The target was a CinA C-terminal domain-containing protein. Its site comprised a strand available for backbone pairing, adjoining loops, and a helix bearing both arginines and hydrophobic side chains.

Target sequence: MLDVPAALIAQMGSVSEEVAGAMATGALGSSNAHVAVSTTGIAGPTGAVPGKPVGTVCFGWANADTVHTERLVFSGDRRAVREQTVIHALQGLLRFIN

Starting 64-residue minibinder: QNPVEFHLEYRFDKDLFSPLLRLYMKDGNPKEVKEEIEKAIEEAYKEFMEAIKEAEEEEEKEEQ

Predicted structure:
């Protein structure tokens, strides 16, 4: 679907800027979309790993020329993490296409 | 009618959440379709927020 290499996921974890970037570029490659936004994150309450606490979310924004990634740690419960993720992804999309 | 379209994919796993959005701009000059882009983003926001609510309701039923 997104052509994210299994080895990348195994090396970096599914929640990583590297995987988020690969997801965004893969979403373009599998479609005729002009821009893609990807996210992968730990909404909790469990799922933390060393170096990636609950609330860790990685983003990818991509077009044909450029990929930008970002990692943030949001506070709050599962709902708050999910809502903040959507807001940040969409605000970042506006910045990315300007 | 709508020179800007989007397609959403998302997966809810208890601890993980992976929303994805593809944006399509017909003959896509973003300067010429800025208002439509903003409207599409508002609609994507609503759809994602409904999906989060539905996932939370399903998760609550599983915990009961």
């Amino acid at each position: 679907m997104l052509d994210v290499p299994a080895a990348l996921i195994a090396q970096m974890g599914s929640v990583s800027e590297e995987v988020a970037g690969a997801m965004a570029t893969g979403a373009l490659g599998s479609s005729n979309a002009h821009v893609a936004v990807s996210t992968t994150g730990i909404a909790g309450p469990t799922g933390a790993v060393p170096g990636k606490p609950v609330g860790t979310v990685c983003f990818g924004w991509a077009n044909a020329d450029t990929v930008h990634t970002e990692r943030l740690v949001f506070s709050g419960d599962r709902r708050a993490v999910r809502e903040q993720t959507v807001i940040h992804a969409l605000q970042g999309l506006l910045r990315f296409i300007n | 009618q709508n020179p800007v379209e989007f397609h959403l994919e998302y997966r809810f796993d208890k601890d993980l959440f992976s929303p994805l959005l593809r944006l399509y701009m017909k003959d896509g000059n973003p300067k010429e379709v800025k208002e439509e882009i903003e409207k599409a983003i508002e609609e994507a926001y609503k759809e994602f927020m409904e999906a989060i609510k539905e996932a939370e309701e399903e998760e609550e039923k599983e915990e009961q």

All structures and binding outcomes here were predicted by computer, not measured. The binder laid its second strand along the target's strand and its helix against the target's helix. Below, edited residues are always the binder's, and the residues they touched are the target's.

The first design put leucine in place of Glu9, which had no steady contact, and tyrosine in place of Leu21, whose backbone paired with target Val37. It was predicted to bind far less strongly than the start, then the running best. No reliable pose emerged, leaving the cause unclear.

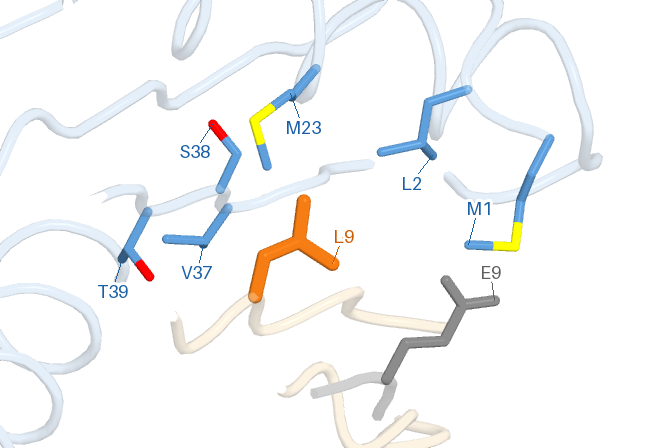
Leucine in place of Glu9, overlaid on the earlier pose near target Met1 and Leu2, with the old side chain gray, the new orange and the target blue. Each close-up shows one of several predicted models, with close polar atoms joined by dashes; the text follows the consensus of the predictions, so the two can differ.

Next came arginine in place of both Lys14, a loop residue whose backbone hydrogen-bonded to target Arg78, and Lys34, a helix residue without a steady partner. Under these edits, predicted binding was better, and both were kept. Arg14 retained the bond and packed against Arg78 despite their like charges, while Arg34 grazed target Leu94, Ile97 and Asn98. Either added contact may have helped.

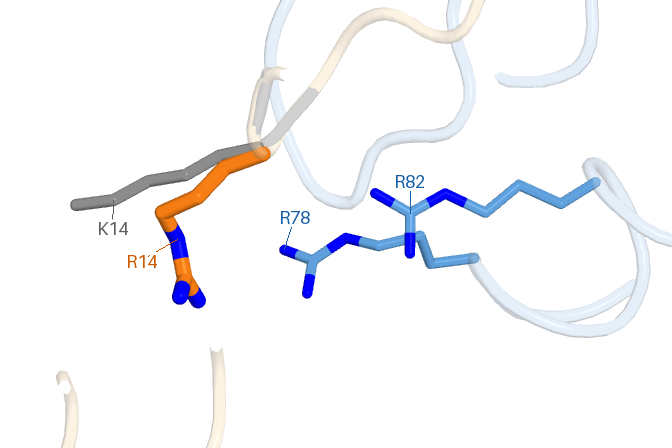
Arginine in place of Lys14, beside target Arg78 and Arg82.

The third design put tyrosine in place of lightly engaged Ser18 and glutamate in place of Leu20, which packed against target Leu2, Ala27 and Ser38. On the helix, histidine replaced Ile37, which touched target Ile97, and leucine replaced Tyr45, which touched Ile87 and Leu90. The model flagged a possible large affinity loss. Tyr18 and His37 gained contacts, but Glu20 kept only Leu2 and Leu45 only Leu90. Charge in a largely nonpolar patch was one plausible cost.

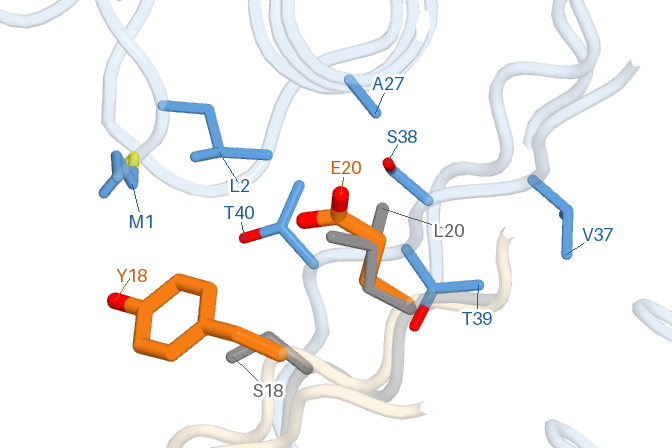
Glutamate in place of Leu20 and tyrosine in place of Ser18, near target Met1, Leu2 and Thr40.

Histidine was then tried in place of Leu16, which lay against target Ile42, with valine in place of Arg22, which hydrogen-bonded to target Ser30, Ser31 and the Ala27 backbone. In the model, this appeared to leave a poorer binder. His16 only brushed Ile42, and Val22 packed against Ala33 and Ala36 without those bonds. Either loss could have mattered.

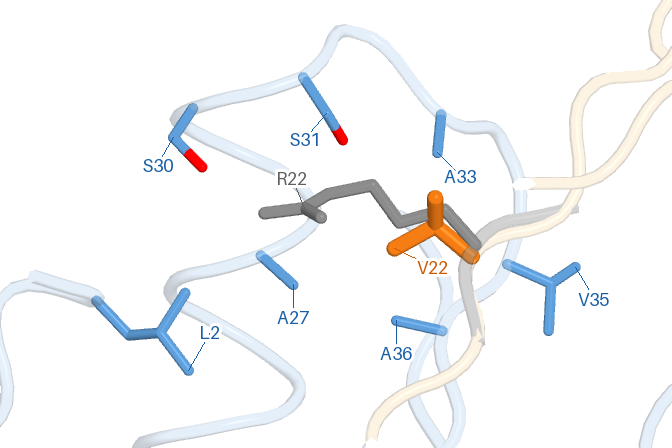
Valine in place of Arg22, near target Ala27, Ser30, Ser31 and Ala33.

The fifth design had glutamate in place of that same Arg22 and lysine in place of Tyr45, which rested on target Ile87 and Leu90. By prediction, it might well have bound far less tightly than the running best. It could not be placed reliably, so lost hydrogen bonds and charge against a hydrophobic surface remained only guesses.

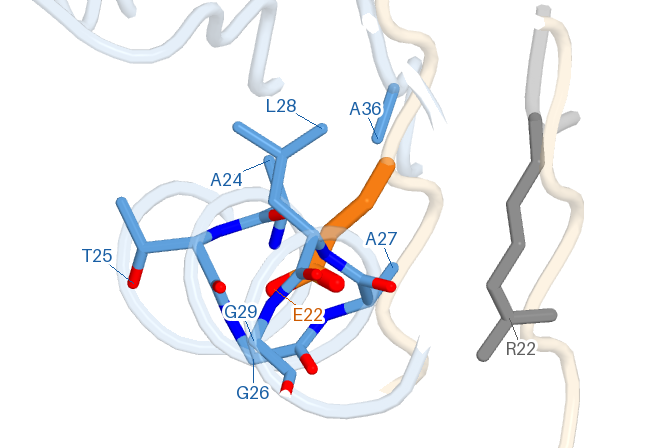
Glutamate in place of Arg22, overlaid on the earlier pose near target Ala27 and Leu28.

On the second strand, histidine went in place of Phe17, which paired with target Gly41 and packed against Ala43, Arg82 and Thr85, and valine in place of Leu20, beside target Leu2. The variant was computed to bind far less strongly. His17 merely grazed Gly41 and Ala43, and Val20 Met23, suggesting that neither filled the vacated space.

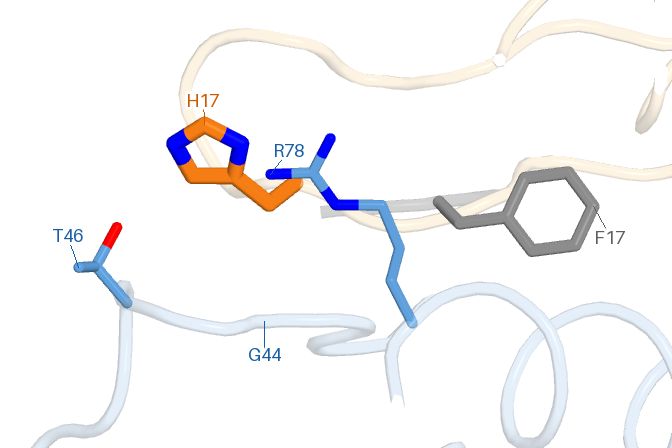
Histidine in place of Phe17, with the old binder overlaid on the new pose near target Gly44, Thr46 and Arg78.

The seventh design put glycine in place of Asp13, whose backbone bonded to target Arg82, glutamate in place of Tyr24, which covered Asn32 and Ala33, and isoleucine in place of Met25, which held His34. Under these edits, modelled binding was worse. Gly13 kept its bond, but Glu24 lost Ala33 and Ile25 lost a backbone bond to His34. Binder Arg22 also lost its hydrogen bonds, so this end of the strand had probably loosened.

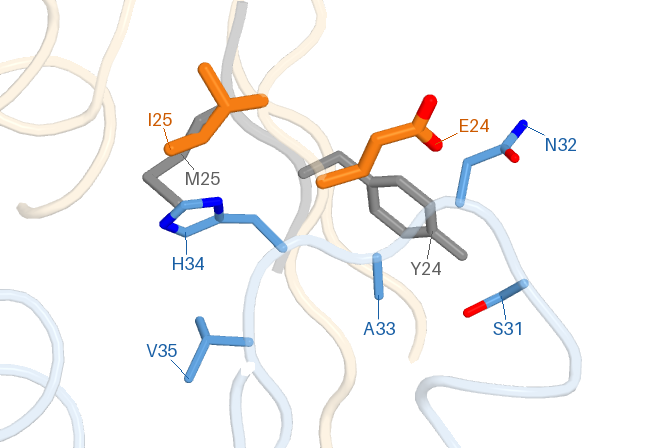
Glutamate in place of Tyr24 and isoleucine in place of Met25, near target Asn32, Ala33 and His34.

Those three edits returned alongside glycine in place of Leu16, the partner of target Ile42. The prediction flagged a possible affinity loss against the running best. Gly16 only skimmed Gly41, and the previous losses recurred, leaving its own cost uncertain.

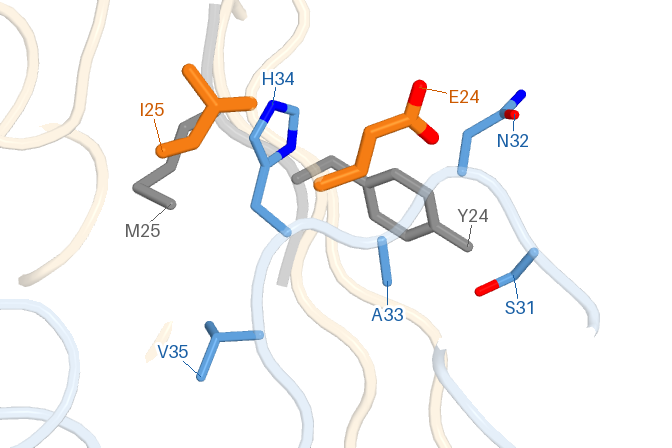
Glutamate in place of Tyr24 and isoleucine in place of Met25, along target Ser31 to Val35.

The ninth design put serine in place of Asp15, which gripped the target loop from Ala43 to Thr46, tyrosine in place of Pro19, which paired with Thr39, and alanine in place of Glu59, which formed salt bridges with Arg78 and Arg82. In the model it appeared to bind better, and it became the running best. Ser15 kept hold of the loop, while Tyr19 added packing against target Thr85 and Val86 and a bond to the Arg82 backbone. Ala59 hardly reached Arg78, but binder Glu56 left Arg79 to take over both bridges. The longer reach at position 19 may have contributed.

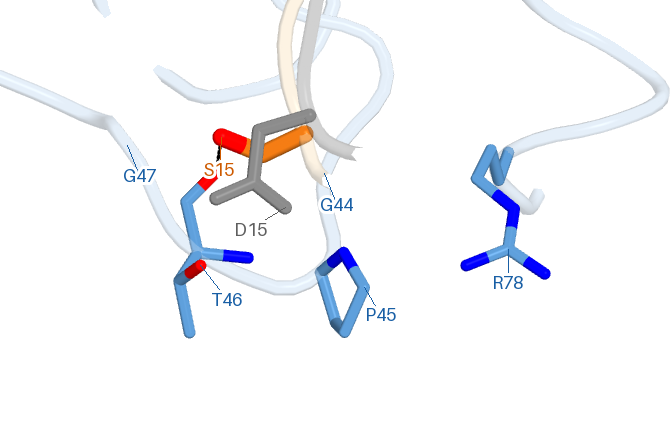
Serine in place of Asp15, beside target Gly44 and Thr46.

Tyrosine followed in place of Arg22, bonded to target Ala27 and Ser31, with glutamate in place of Arg34, now bonded to Asn98, and leucine in place of Tyr45, against Leu90. As modelled, this variant might well have bound far less tightly. No dependable pose was available to explain why.

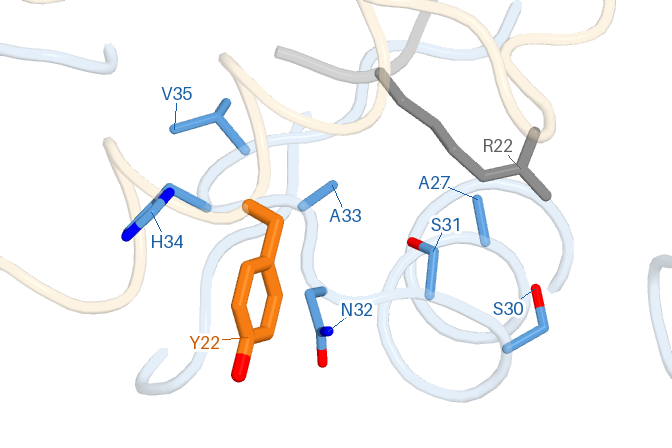
Tyrosine in place of Arg22, overlaid on the earlier pose near target Ala27, Ser30 and Ser31.

The eleventh design edited three partners of target Arg82, with leucine in place of Phe12, glutamate in place of Arg14 and valine in place of Ile52. It was predicted to bind far less strongly than the running best. Glu14 formed a salt bridge with target Arg78, but Leu12 and Val52 lost steady contact, and the binder's helix shed packing elsewhere. One new charge pair apparently could not compensate.

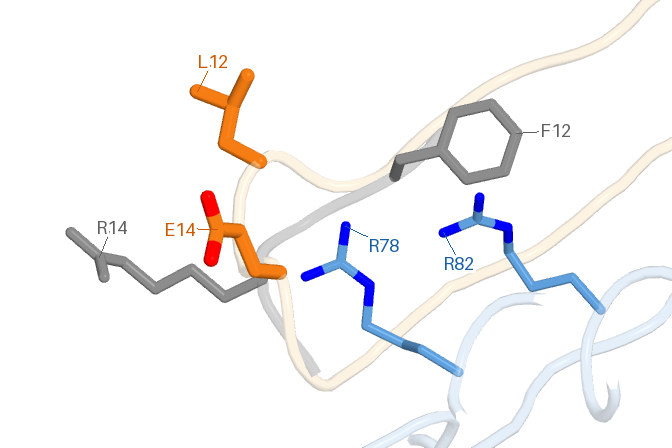
Glutamate in place of Arg14 and leucine in place of Phe12, near target Arg78 and Arg82.

Next were phenylalanine in place of Tyr24, over target Asn32 and Ala33, threonine in place of Met25, on His34, and serine in place of Gly28, which grazed His34. Under these edits, computed binding was worse. Phe24 kept its packing and added Ser31, whereas Thr25 scarcely met His34 and Ser28 had no steady partner. The looser hold on His34 was the likelier cause.

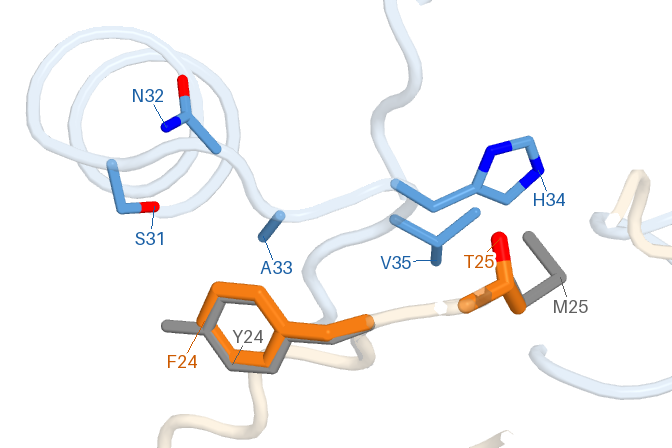
Phenylalanine in place of Tyr24 and threonine in place of Met25, near target Asn32 and His34.

The thirteenth design put alanine in place of both Tyr10, which had no steady contact, and Ser18, which touched target Thr40. Methionine replaced Tyr19, which spanned target Thr39 and Val86, and glutamate returned in place of Ala59, near Arg78. The model flagged a possible affinity gain, and all four edits were carried forward. Neither alanine made much contact, Met19 kept the Thr39 pairing and Val86 packing, and Glu59 bridged Arg78 and Arg82 as binder Glu56 returned to Arg79. Engaging all three target arginines plausibly helped.

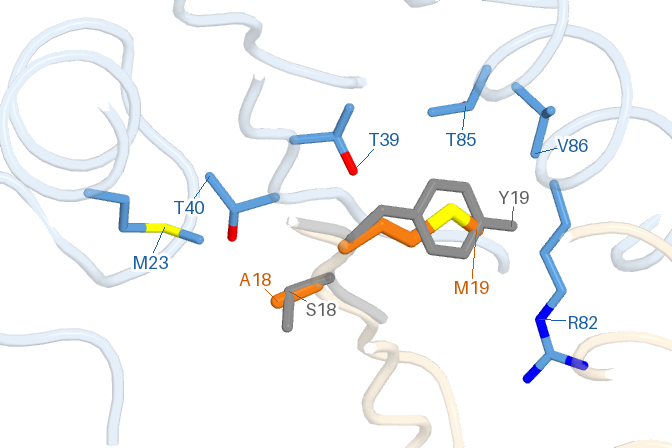
Methionine in place of Tyr19 and alanine in place of Ser18, near target Thr39, Thr40 and Val86.

Lysine then went in place of Arg11, which touched target Met1, and isoleucine in place of Met19, which touched Val86. Phenylalanine replaced Leu23, paired with His34 and Val35, and tyrosine replaced Glu56, bridged to Arg79. In the model, these appeared to leave a far poorer binder. Strand pairing survived and Phe23 reached target Leu93, but Lys11 lost Met1, Ile19 lost Val86 and Tyr56 made no salt bridge. Together those losses probably outweighed the gains.

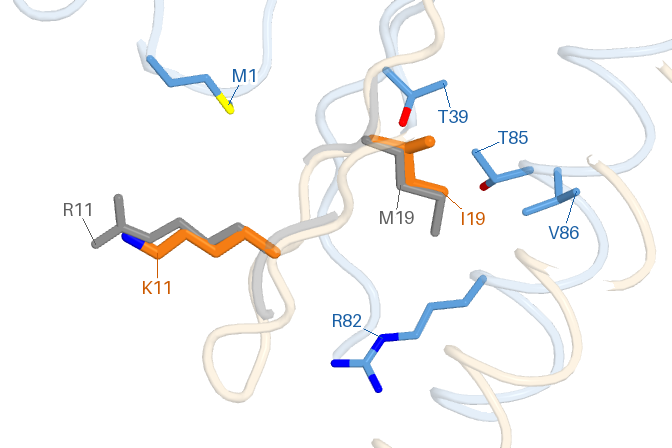
Isoleucine in place of Met19 and lysine in place of Arg11, near target Met1, Thr39 and Val86.

The fifteenth design put threonine in place of Phe17, nestled between the target's strand and helix, and valine in place of Leu20, against Leu2, Ala27 and Ser38. Leucine replaced Met25, on His34, and tryptophan replaced Glu56, opposite Arg79. By prediction, it might well have bound far less tightly. Leu25 preserved its contacts, but Thr17 lost target Val57, Val81 and Thr85, Val20 made only glancing contact, and Trp56 lacked the bridge. Underfilled hydrophobic sites were a likely contributor.

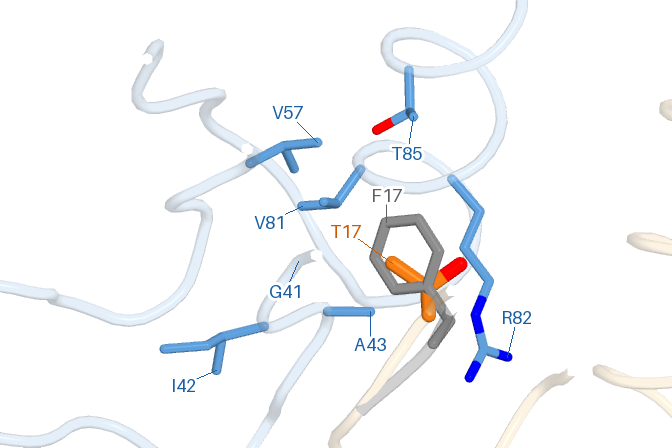
Threonine in place of Phe17, among target Gly41, Val57, Val81 and Thr85.

Valine was tried in place of Leu16, against target Ile42, with alanine in place of Glu56, bridged to Arg79. The variant was expected to bind far less strongly than the running best. Both contacts vanished, as did the hydrogen bonds of binder Arg22. The shorter side chains presumably could not reach their partners.

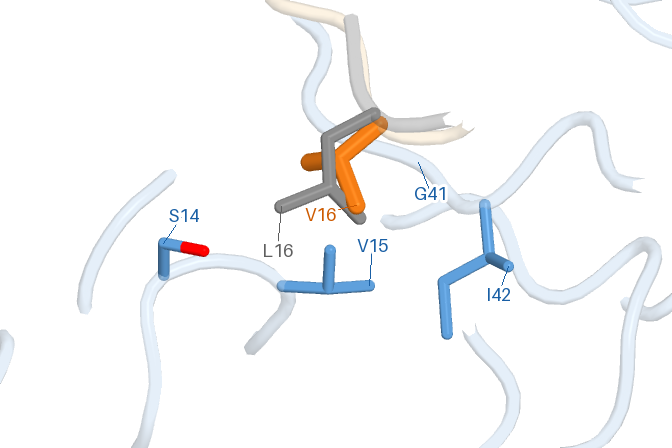
Valine in place of Leu16, near target Val15, Gly41 and Ile42.

The seventeenth design put histidine in place of the closely packed Phe17, asparagine in place of Arg34, bonded to target Asn98, and tryptophan in place of Ile41, against Leu90, Leu93 and Leu94. Under these edits, predicted binding was far worse. Without a trustworthy pose, polarity at position 17 and crowding at 41 remained conjectures.

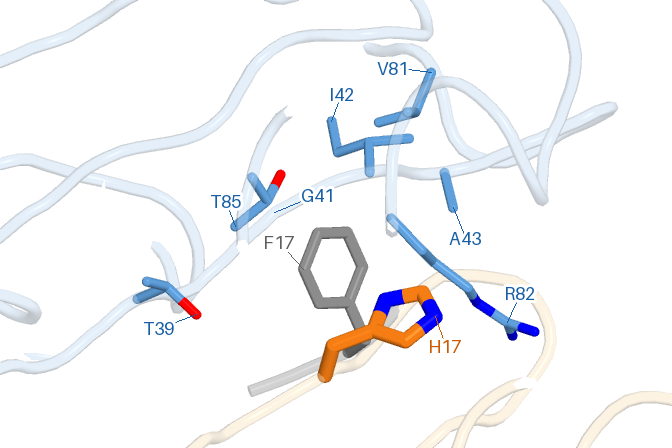
Histidine in place of Phe17, overlaid on the earlier pose near target Gly41, Arg82 and Thr85.

The best overall was the thirteenth design, predicted to bind far better than the start. It carried Ala10, Arg14, Ser15, Ala18, Met19 and Arg34.

Final sequence: QNPVEFHLEARFDRSLFAMLLRLYMKDGNPKEVREEIEKAIEEAYKEFMEAIKEAEEEEEKEEQ

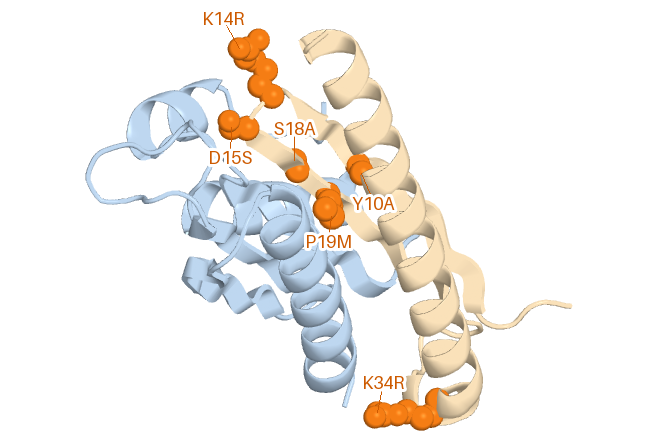
The final complex, with the target pale blue, the binder pale orange and side chains that differ from the start as orange spheres.

The predictions favored a binder whose residues 15 to 25 ran along target His34 to Gly44, secured by backbone hydrogen bonds. That stretch did best with aromatic Phe17 between the target's strand and helix, leucines at 16 and 20, and a side chain at 19 long enough to reach target Val86. Hydrogen-bonding Arg22, an aromatic ring at 24 and Met25 held its far end. On the binder's helix, the predictions favored hydrophobic Ile37, Ile41, Tyr45 and Phe48 against target Val86 to Ile97, Ile52 against Arg82, and glutamates at 56 and 59 facing the target's arginines. They disfavored designs that shrank or charged the packing residues, replaced Arg22 or removed the charge of Glu56. Because edits always came in groups, each of these preferences remained an inference.